Student: The target is a SnoaL-like domain protein, with this sequence: MTDRNTTEAAARRWVAAYENAWKTNEPDDIRALFTDDAAYFTQPWGEPWAGADAIVAGWLDARDEPGTYEFEWEIAGVDGHRVFVDARTDYAASGEEQPDGRTYRNLWVIDLDEDGRARAFTEWYMKQPRG

The starting minibinder is: LEELVERVKEEIFEELREPLEELKRAVERGGVEQKYAYKAIRKLAKEAYKRRMGDKMENSELAKAVFRFVNEVVDYILGDDRSPELKELMSSLR

Predicted structure:
């Protein structure tokens, strides 16, 4: 029997580890989040970063510098080993290259294995309209 | 200064035309995630700006105006915050 409390606890640890990797951008921190054959879908459609090596490479290519964003999140639900995270990412106006802030609402879909690593991770985003 | 801003916007847009057309076609095929497309185009825009203005962002108002424009162009292609004044320019993309 899947224990929802156990899966939610693993999910909270996973998101905290993701937040840490987001700050450090260290390959080992990134890799620790994923199984060797994991798929990281940067969007619901299309080809994922397939496998831990590709995930690390894609992450580093698209990395955010620490201090340029704020992240707020809440576990929205758990279904077996699948986790849903309701989140918001705020990129503050920063320097000349990012002259205005940019905010996203997020739904993360995470498929955890028994060791608390993601076999699959899918990002859904919607940017806040300018206003 | 405003003539310089408009000229640099035009030059960078033309340099980015091919990547922007590729993004547009990818969006038309479905499923392009907004955040990663934005990051990719911003990297190309930064290199294009650097080639014209050097390594320094010394004219911060020019840089801000140009990168704001680039953000608006990407948002338009992604179907997110389509500025009406860009409609004609965006129709030029294949």
């Amino acid at each position: 029997m899947t224990d929802r409390n156990t899966t939610e606890a693993a999910a909270r640890r996973w998101v905290a580890a993701y937040e840490n990797a987001w700050k450090t951008n260290e390959p080992d921190d990134i890799r620790a989040l994923f199984t060797d054959d994991a798929a990281y879908f940067t969007q619901p459609w299309g080809e994922p970063w397939a496998g831990a090596d590709a995930i690390v490479a894609g992450w580093l290519d698209a990395r955010d510098e620490p201090g340029t964003y704020e992240f707020e999140w809440e576990i929205a639900g758990v279904d077996g080993h699948r986790v849903f995270v309701d989140a918001r990412t705020d990129y503050a106006a920063s320097g000349e290259e990012q002259p205005d802030g940019r905010t996203y609402r997020n739904l993360w879909v995470i498929d955890l294995d028994e060791d608390g690593r993601a076999r699959a991770f899918t990002e859904w985003y919607m940017k806040q309209p300018r206003g | 200064l405003e003539e310089l801003v408009e000229r640099v916007k035009e030059e960078i847009f033309e340099e980015l035309r091919e990547p922007l057309e590729e993004l547009k076609r990818a969006v038309e095929r479905g499923g392009v995630e907004q955040k990663y497309a934005y990051k990719a185009i911003r990297k190309l825009a930064k290199e294009a700006y650097k080639r014209r203005m050097g390594d320094k962002m010394e004219n911060s108002e020019l840089a801000k105006a140009v990168f704001r424009f680039v953000n608006e162009v990407v948002d338009y292609i992604l179907g997110d915050d389509r500025s009406p004044e860009l409609k004609e320019l965006m129709s030029s993309l294949r």

Every structure and binding outcome here comes from computation rather than experiment.

In the first step, would swapping D to L at position 80 make the binder bind less well?

Tutor: Yes, far less well, by prediction. The binder's D80 sits in a loop and forms a salt bridge with target K127. Leucine cannot pair with that charge, which may be why the variant has no reliable placement on the target.

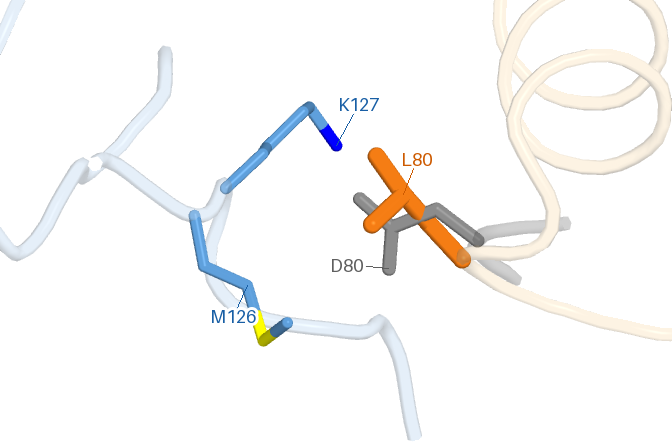
D to L at position 80 near target M126 and K127, with the old side chain gray, the new one orange and target residues blue. Here and below, any dashes link polar atoms that lie close in one sampled model; the text counts only contacts that most of the models share.

Student: Verdict on F to Y at position 67?

Tutor: Predicted to be highly detrimental. F67, in the binder's third helix, rests against target E97 and P99. The variant's position is uncertain, but perhaps that spot has no room for an added hydroxyl.

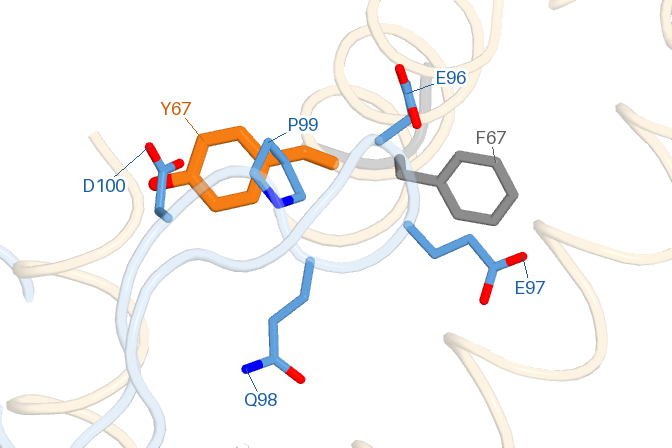
F to Y at position 67, overlaid on the earlier pose beside target residues E96 through D100.

Student: Does K to Y at position 46 loosen the binder's hold?

Tutor: Yes, the predicted hold is much weaker. K46, in the binder's second helix, lies against target E97 and pairs with its charge. With tyrosine no convincing complex emerges, suggesting the positive charge matters.

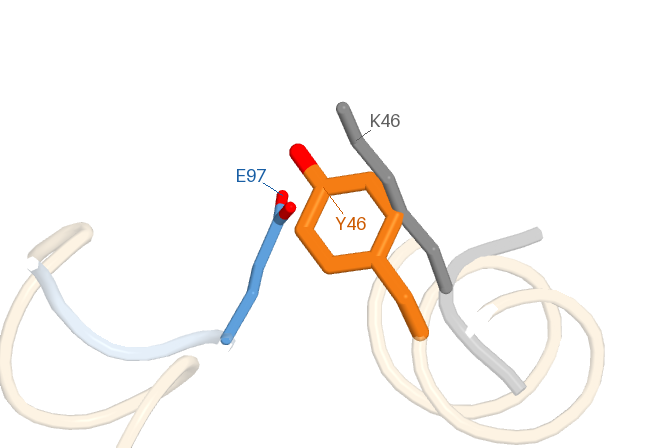
K to Y at position 46, overlaid on the earlier pose beside target E97.

Student: Explain briefly how R to Y at position 42 changes binding.

Tutor: It sharply erodes predicted binding. The binder's R42 hydrogen-bonds to target Q98 from the second helix. A rigid ring may not reproduce arginine's reach, though the variant's placement is too doubtful to tell.

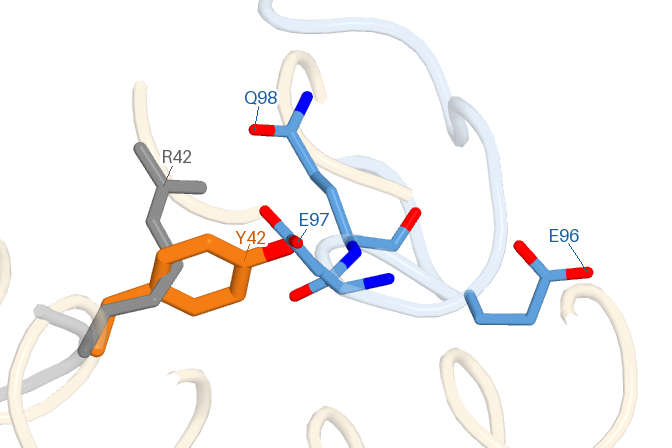
R to Y at position 42, overlaid on the earlier pose beside target E96, E97 and Q98.

Student: Would Y to E at position 36, with D to F at position 81, bind less well?

Tutor: Yes, it is expected to. Binder Y36 hydrogen-bonds to target Y40 and E123 and nestles against T42, W49 and A62, while the binder's loop residue D81 touches target R130. The variant has no dependable pose, and neither swap can be blamed alone.

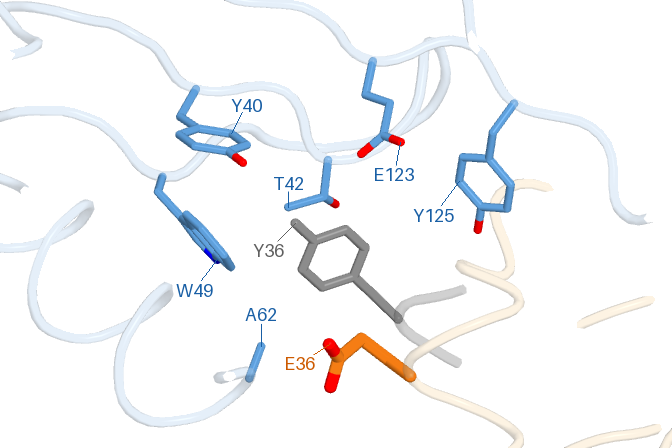
Y to E at position 36, with target Y40, T42, W49, A62, E123 and Y125.

Student: Verdict on E to H at position 33 plus Q to A at position 34?

Tutor: Beneficial, as modelled. The binder's loop residue E33 leans on target Q43, whereas H33 hydrogen-bonds to target T42 and lies against W49, plausibly a good neighbor for a ring. Binder position 34 only grazes the target before and after. Nearby, binder K35 trades its salt bridge with target E123 for one with D64. The credit cannot be divided, and both swaps enter the parent sequence, on which the next step builds.

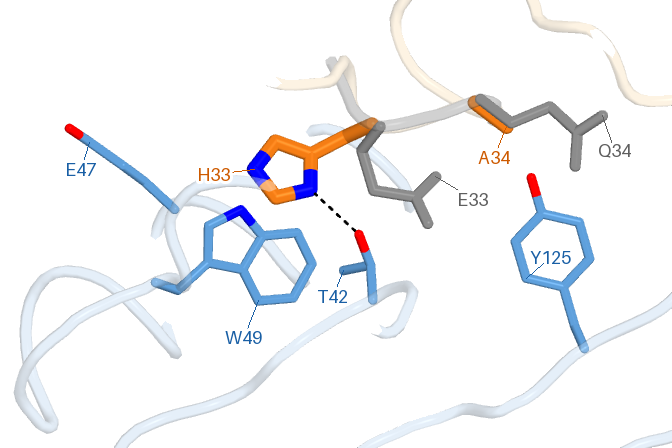
E to H at position 33 and Q to A at position 34, with the old binder overlaid on the new pose near target T42, E47, W49 and Y125.

Student: Does M to Y at position 57 reduce the hold?

Tutor: No, the predicted hold becomes firmer. M57, in a binder loop, makes no lasting target contact. Tyrosine lies against target E97 and hydrogen-bonds to it, so its ring and hydroxyl probably extend the interface. The parent sequence takes this swap.

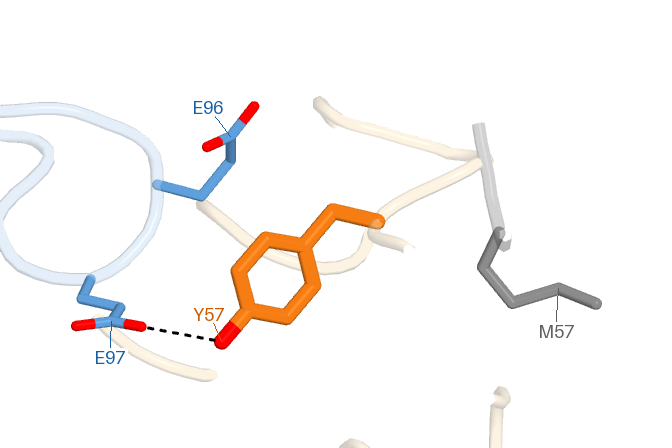
M to Y at position 57, with the old binder overlaid on the new pose near target E96 and E97.

Student: How do G to I at position 31 and D to G at position 81 together change binding?

Tutor: They greatly erode computed binding. Binder position 31 only brushes the target either way. In the parent sequence, D81 now forms salt bridges with target K127 and R130, and glycine loses both. That may contribute, but the binder also shifts, and this step doesn't separate the swaps.

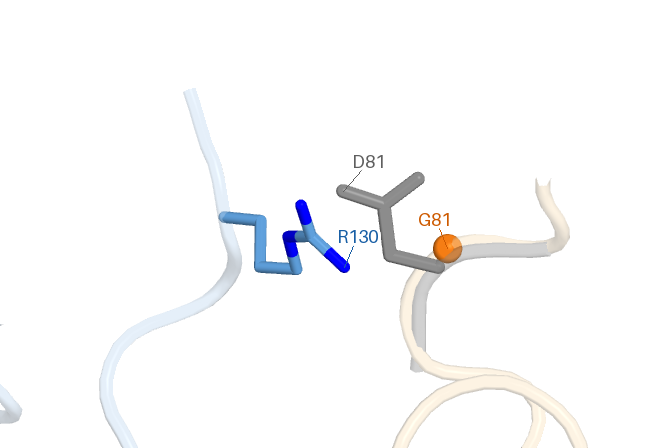
D to G at position 81, with the old binder overlaid on the new pose near target R130.

Student: Would Y to H at position 38 bind less well than the parent sequence?

Tutor: No, it is predicted to bind better, and the swap is kept. Both side chains hydrogen-bond to target R102 from the second helix, though histidine no longer presses against it. Binder E72 gains a salt bridge with target R130, while two hydrogen bonds to that arginine disappear. These contacts don't clearly explain the gain.

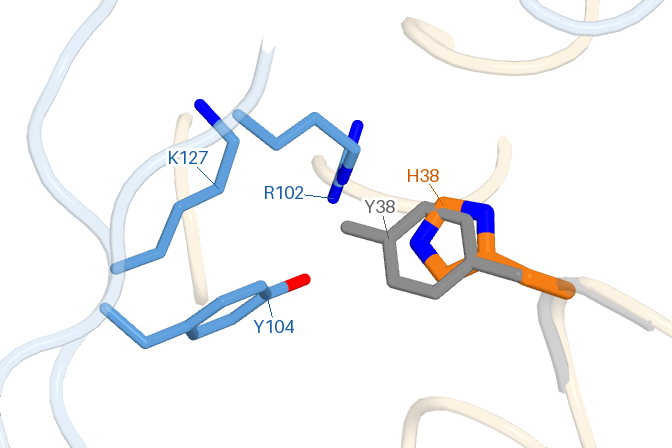
Y to H at position 38, with target R102, Y104 and K127.

Student: Verdict on Y to R at position 36 with D to T at position 81?

Tutor: Detrimental, by prediction. Binder Y36 now rests on target D61, and arginine makes a salt bridge there. But threonine gives up the contacts with target K127, P129 and R130, and binder D75 loses its bridge to R130. Those losses may outweigh the new pairing, although neither swap is isolated.

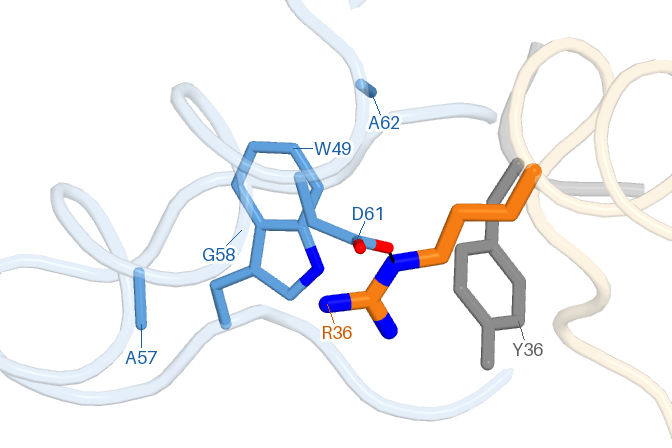
Y to R at position 36, with target W49, A57, G58, D61 and A62.

Student: Does K to R at position 64 weaken the hold?

Tutor: No, the modelled hold is about the same. Either long, positive side chain lies against target E96 and P99 from the third helix. The parent sequence keeps lysine.

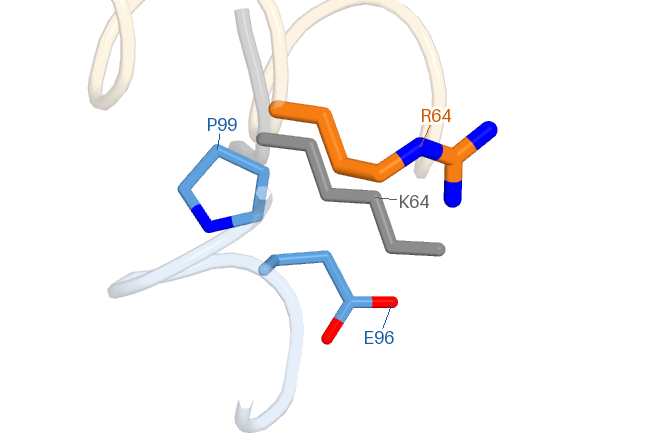
K to R at position 64, with target E96 and P99.

Student: Explain what N to H at position 71 does to binding.

Tutor: It severely erodes predicted binding. N71, in the binder's third helix, only skims target E97, Q98, P99, R102 and R130, so lost contacts hardly explain it. The larger ring might crowd them, but there is no trustworthy pose to check.

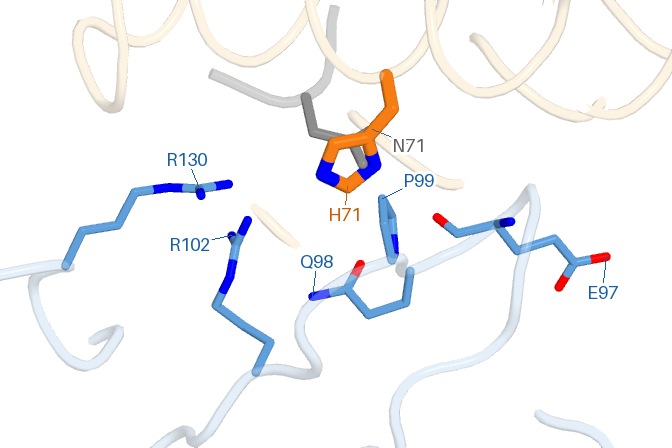
N to H at position 71, with target E97, Q98, P99, R102 and R130.

Student: Would R to P at position 68 bind less well?

Tutor: Yes, far less well in the prediction. Binder R68 lies against target P99 and forms a salt bridge with D100. Proline removes the charge and probably distorts the third helix, and the variant finds no clear placement.

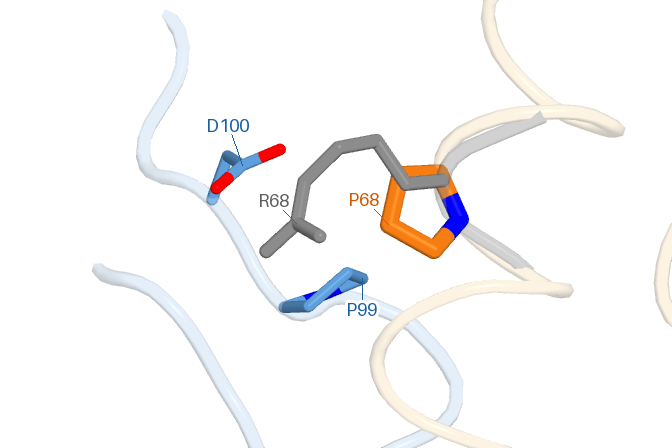
R to P at position 68, overlaid on the earlier pose beside target P99 and D100.

Student: Verdict on K to M at position 35?

Tutor: Strongly detrimental, as computed. The salt bridge from binder K35 to target D64 gives way to methionine touching target Y91 and Y104. Binder K39 picks up D64, but apparently neither that nor the nonpolar contact replaces the original pairing.

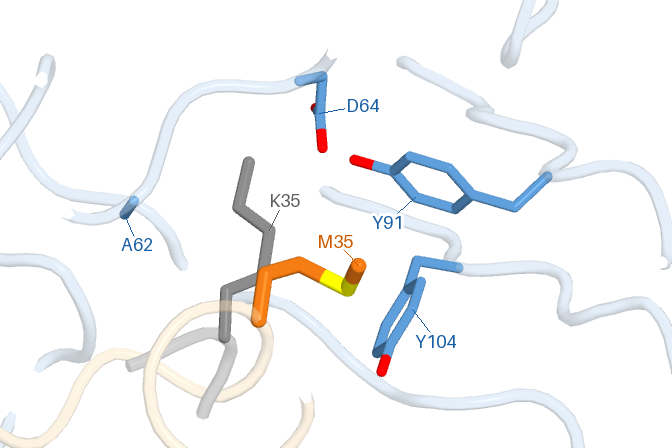
K to M at position 35, with target A62, D64, Y91 and Y104.

Student: Does D to N at position 75 reduce the hold?

Tutor: Yes, the expected hold drops steeply. From the binder's third helix, D75 forms salt bridges with target R102 and R130. Asparagine is similar in size but neutral and makes neither, which points to charge as the requirement.

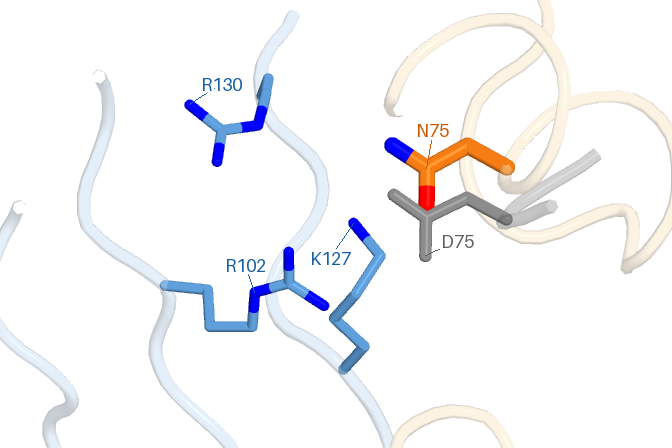
D to N at position 75, with target R102, K127 and R130.

Student: How does H to D at position 33 change binding?

Tutor: It erodes predicted binding. Aspartate still touches target T42 but loses histidine's contact with target W49. The starting glutamate also misses that tryptophan, so a ring seems to suit this spot better than an acid.

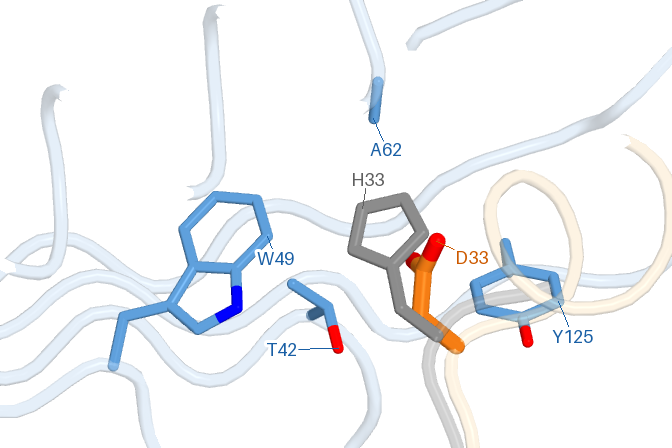
H to D at position 33, with target T42, W49, A62 and Y125.

Student: Would D to G at position 81, on its own, bind less well?

Tutor: Yes, predicted binding is far weaker. Binder D81 pairs with target K127 and R130, touches P129 and hydrogen-bonds to the R130 backbone. Glycine keeps none of this and may also loosen the loop. This swap alone could therefore account for the loss in the step that also changes position 31.

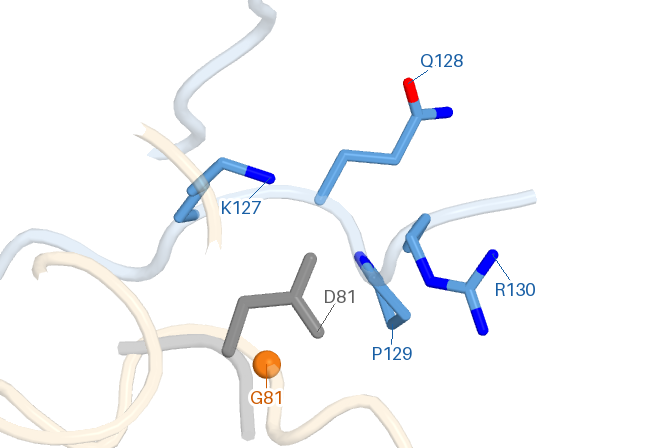
D to G at position 81, with target K127, Q128, P129 and R130.

Student: Which design ranks best overall?

Tutor: The one combining E to H at position 33, Q to A at position 34, Y to H at position 38 and M to Y at position 57. It is predicted to bind far better than the start, with a confidently modelled interface.

Its sequence is: LEELVERVKEEIFEELREPLEELKRAVERGGVHAKYAHKAIRKLAKEAYKRRMGDKYENSELAKAVFRFVNEVVDYILGDDRSPELKELMSSLR

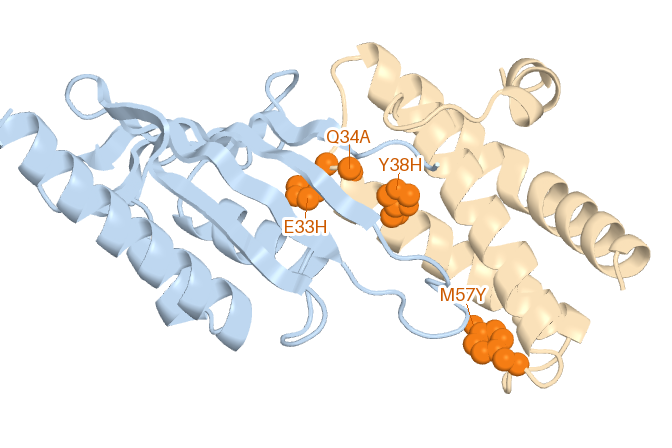
The final complex, with the target pale blue, the binder pale orange and side chains that differ from the start as orange spheres.

Student: What does this target want from a binder?

Tutor: The predictions favor matching charges. The target's basic R102, K127 and R130 call for aspartates at binder positions 75, 80 and 81. Its acidic D64, E97 and D100 call for positive side chains at binder positions 35, 46 and 68.

Along the target loop from E96 to P99, they favor the binder's R42, F67 and Y57, with lysine or arginine at position 64. They also favor histidine at binder position 38, beside target R102, and at position 33, against target T42 and W49, accompanied by binder A34.

They argue against neutralizing those charged positions, putting proline at position 68 or an acid at position 33, and placing tyrosine at position 42. Even modest enlargement at position 67 or 71 is best avoided.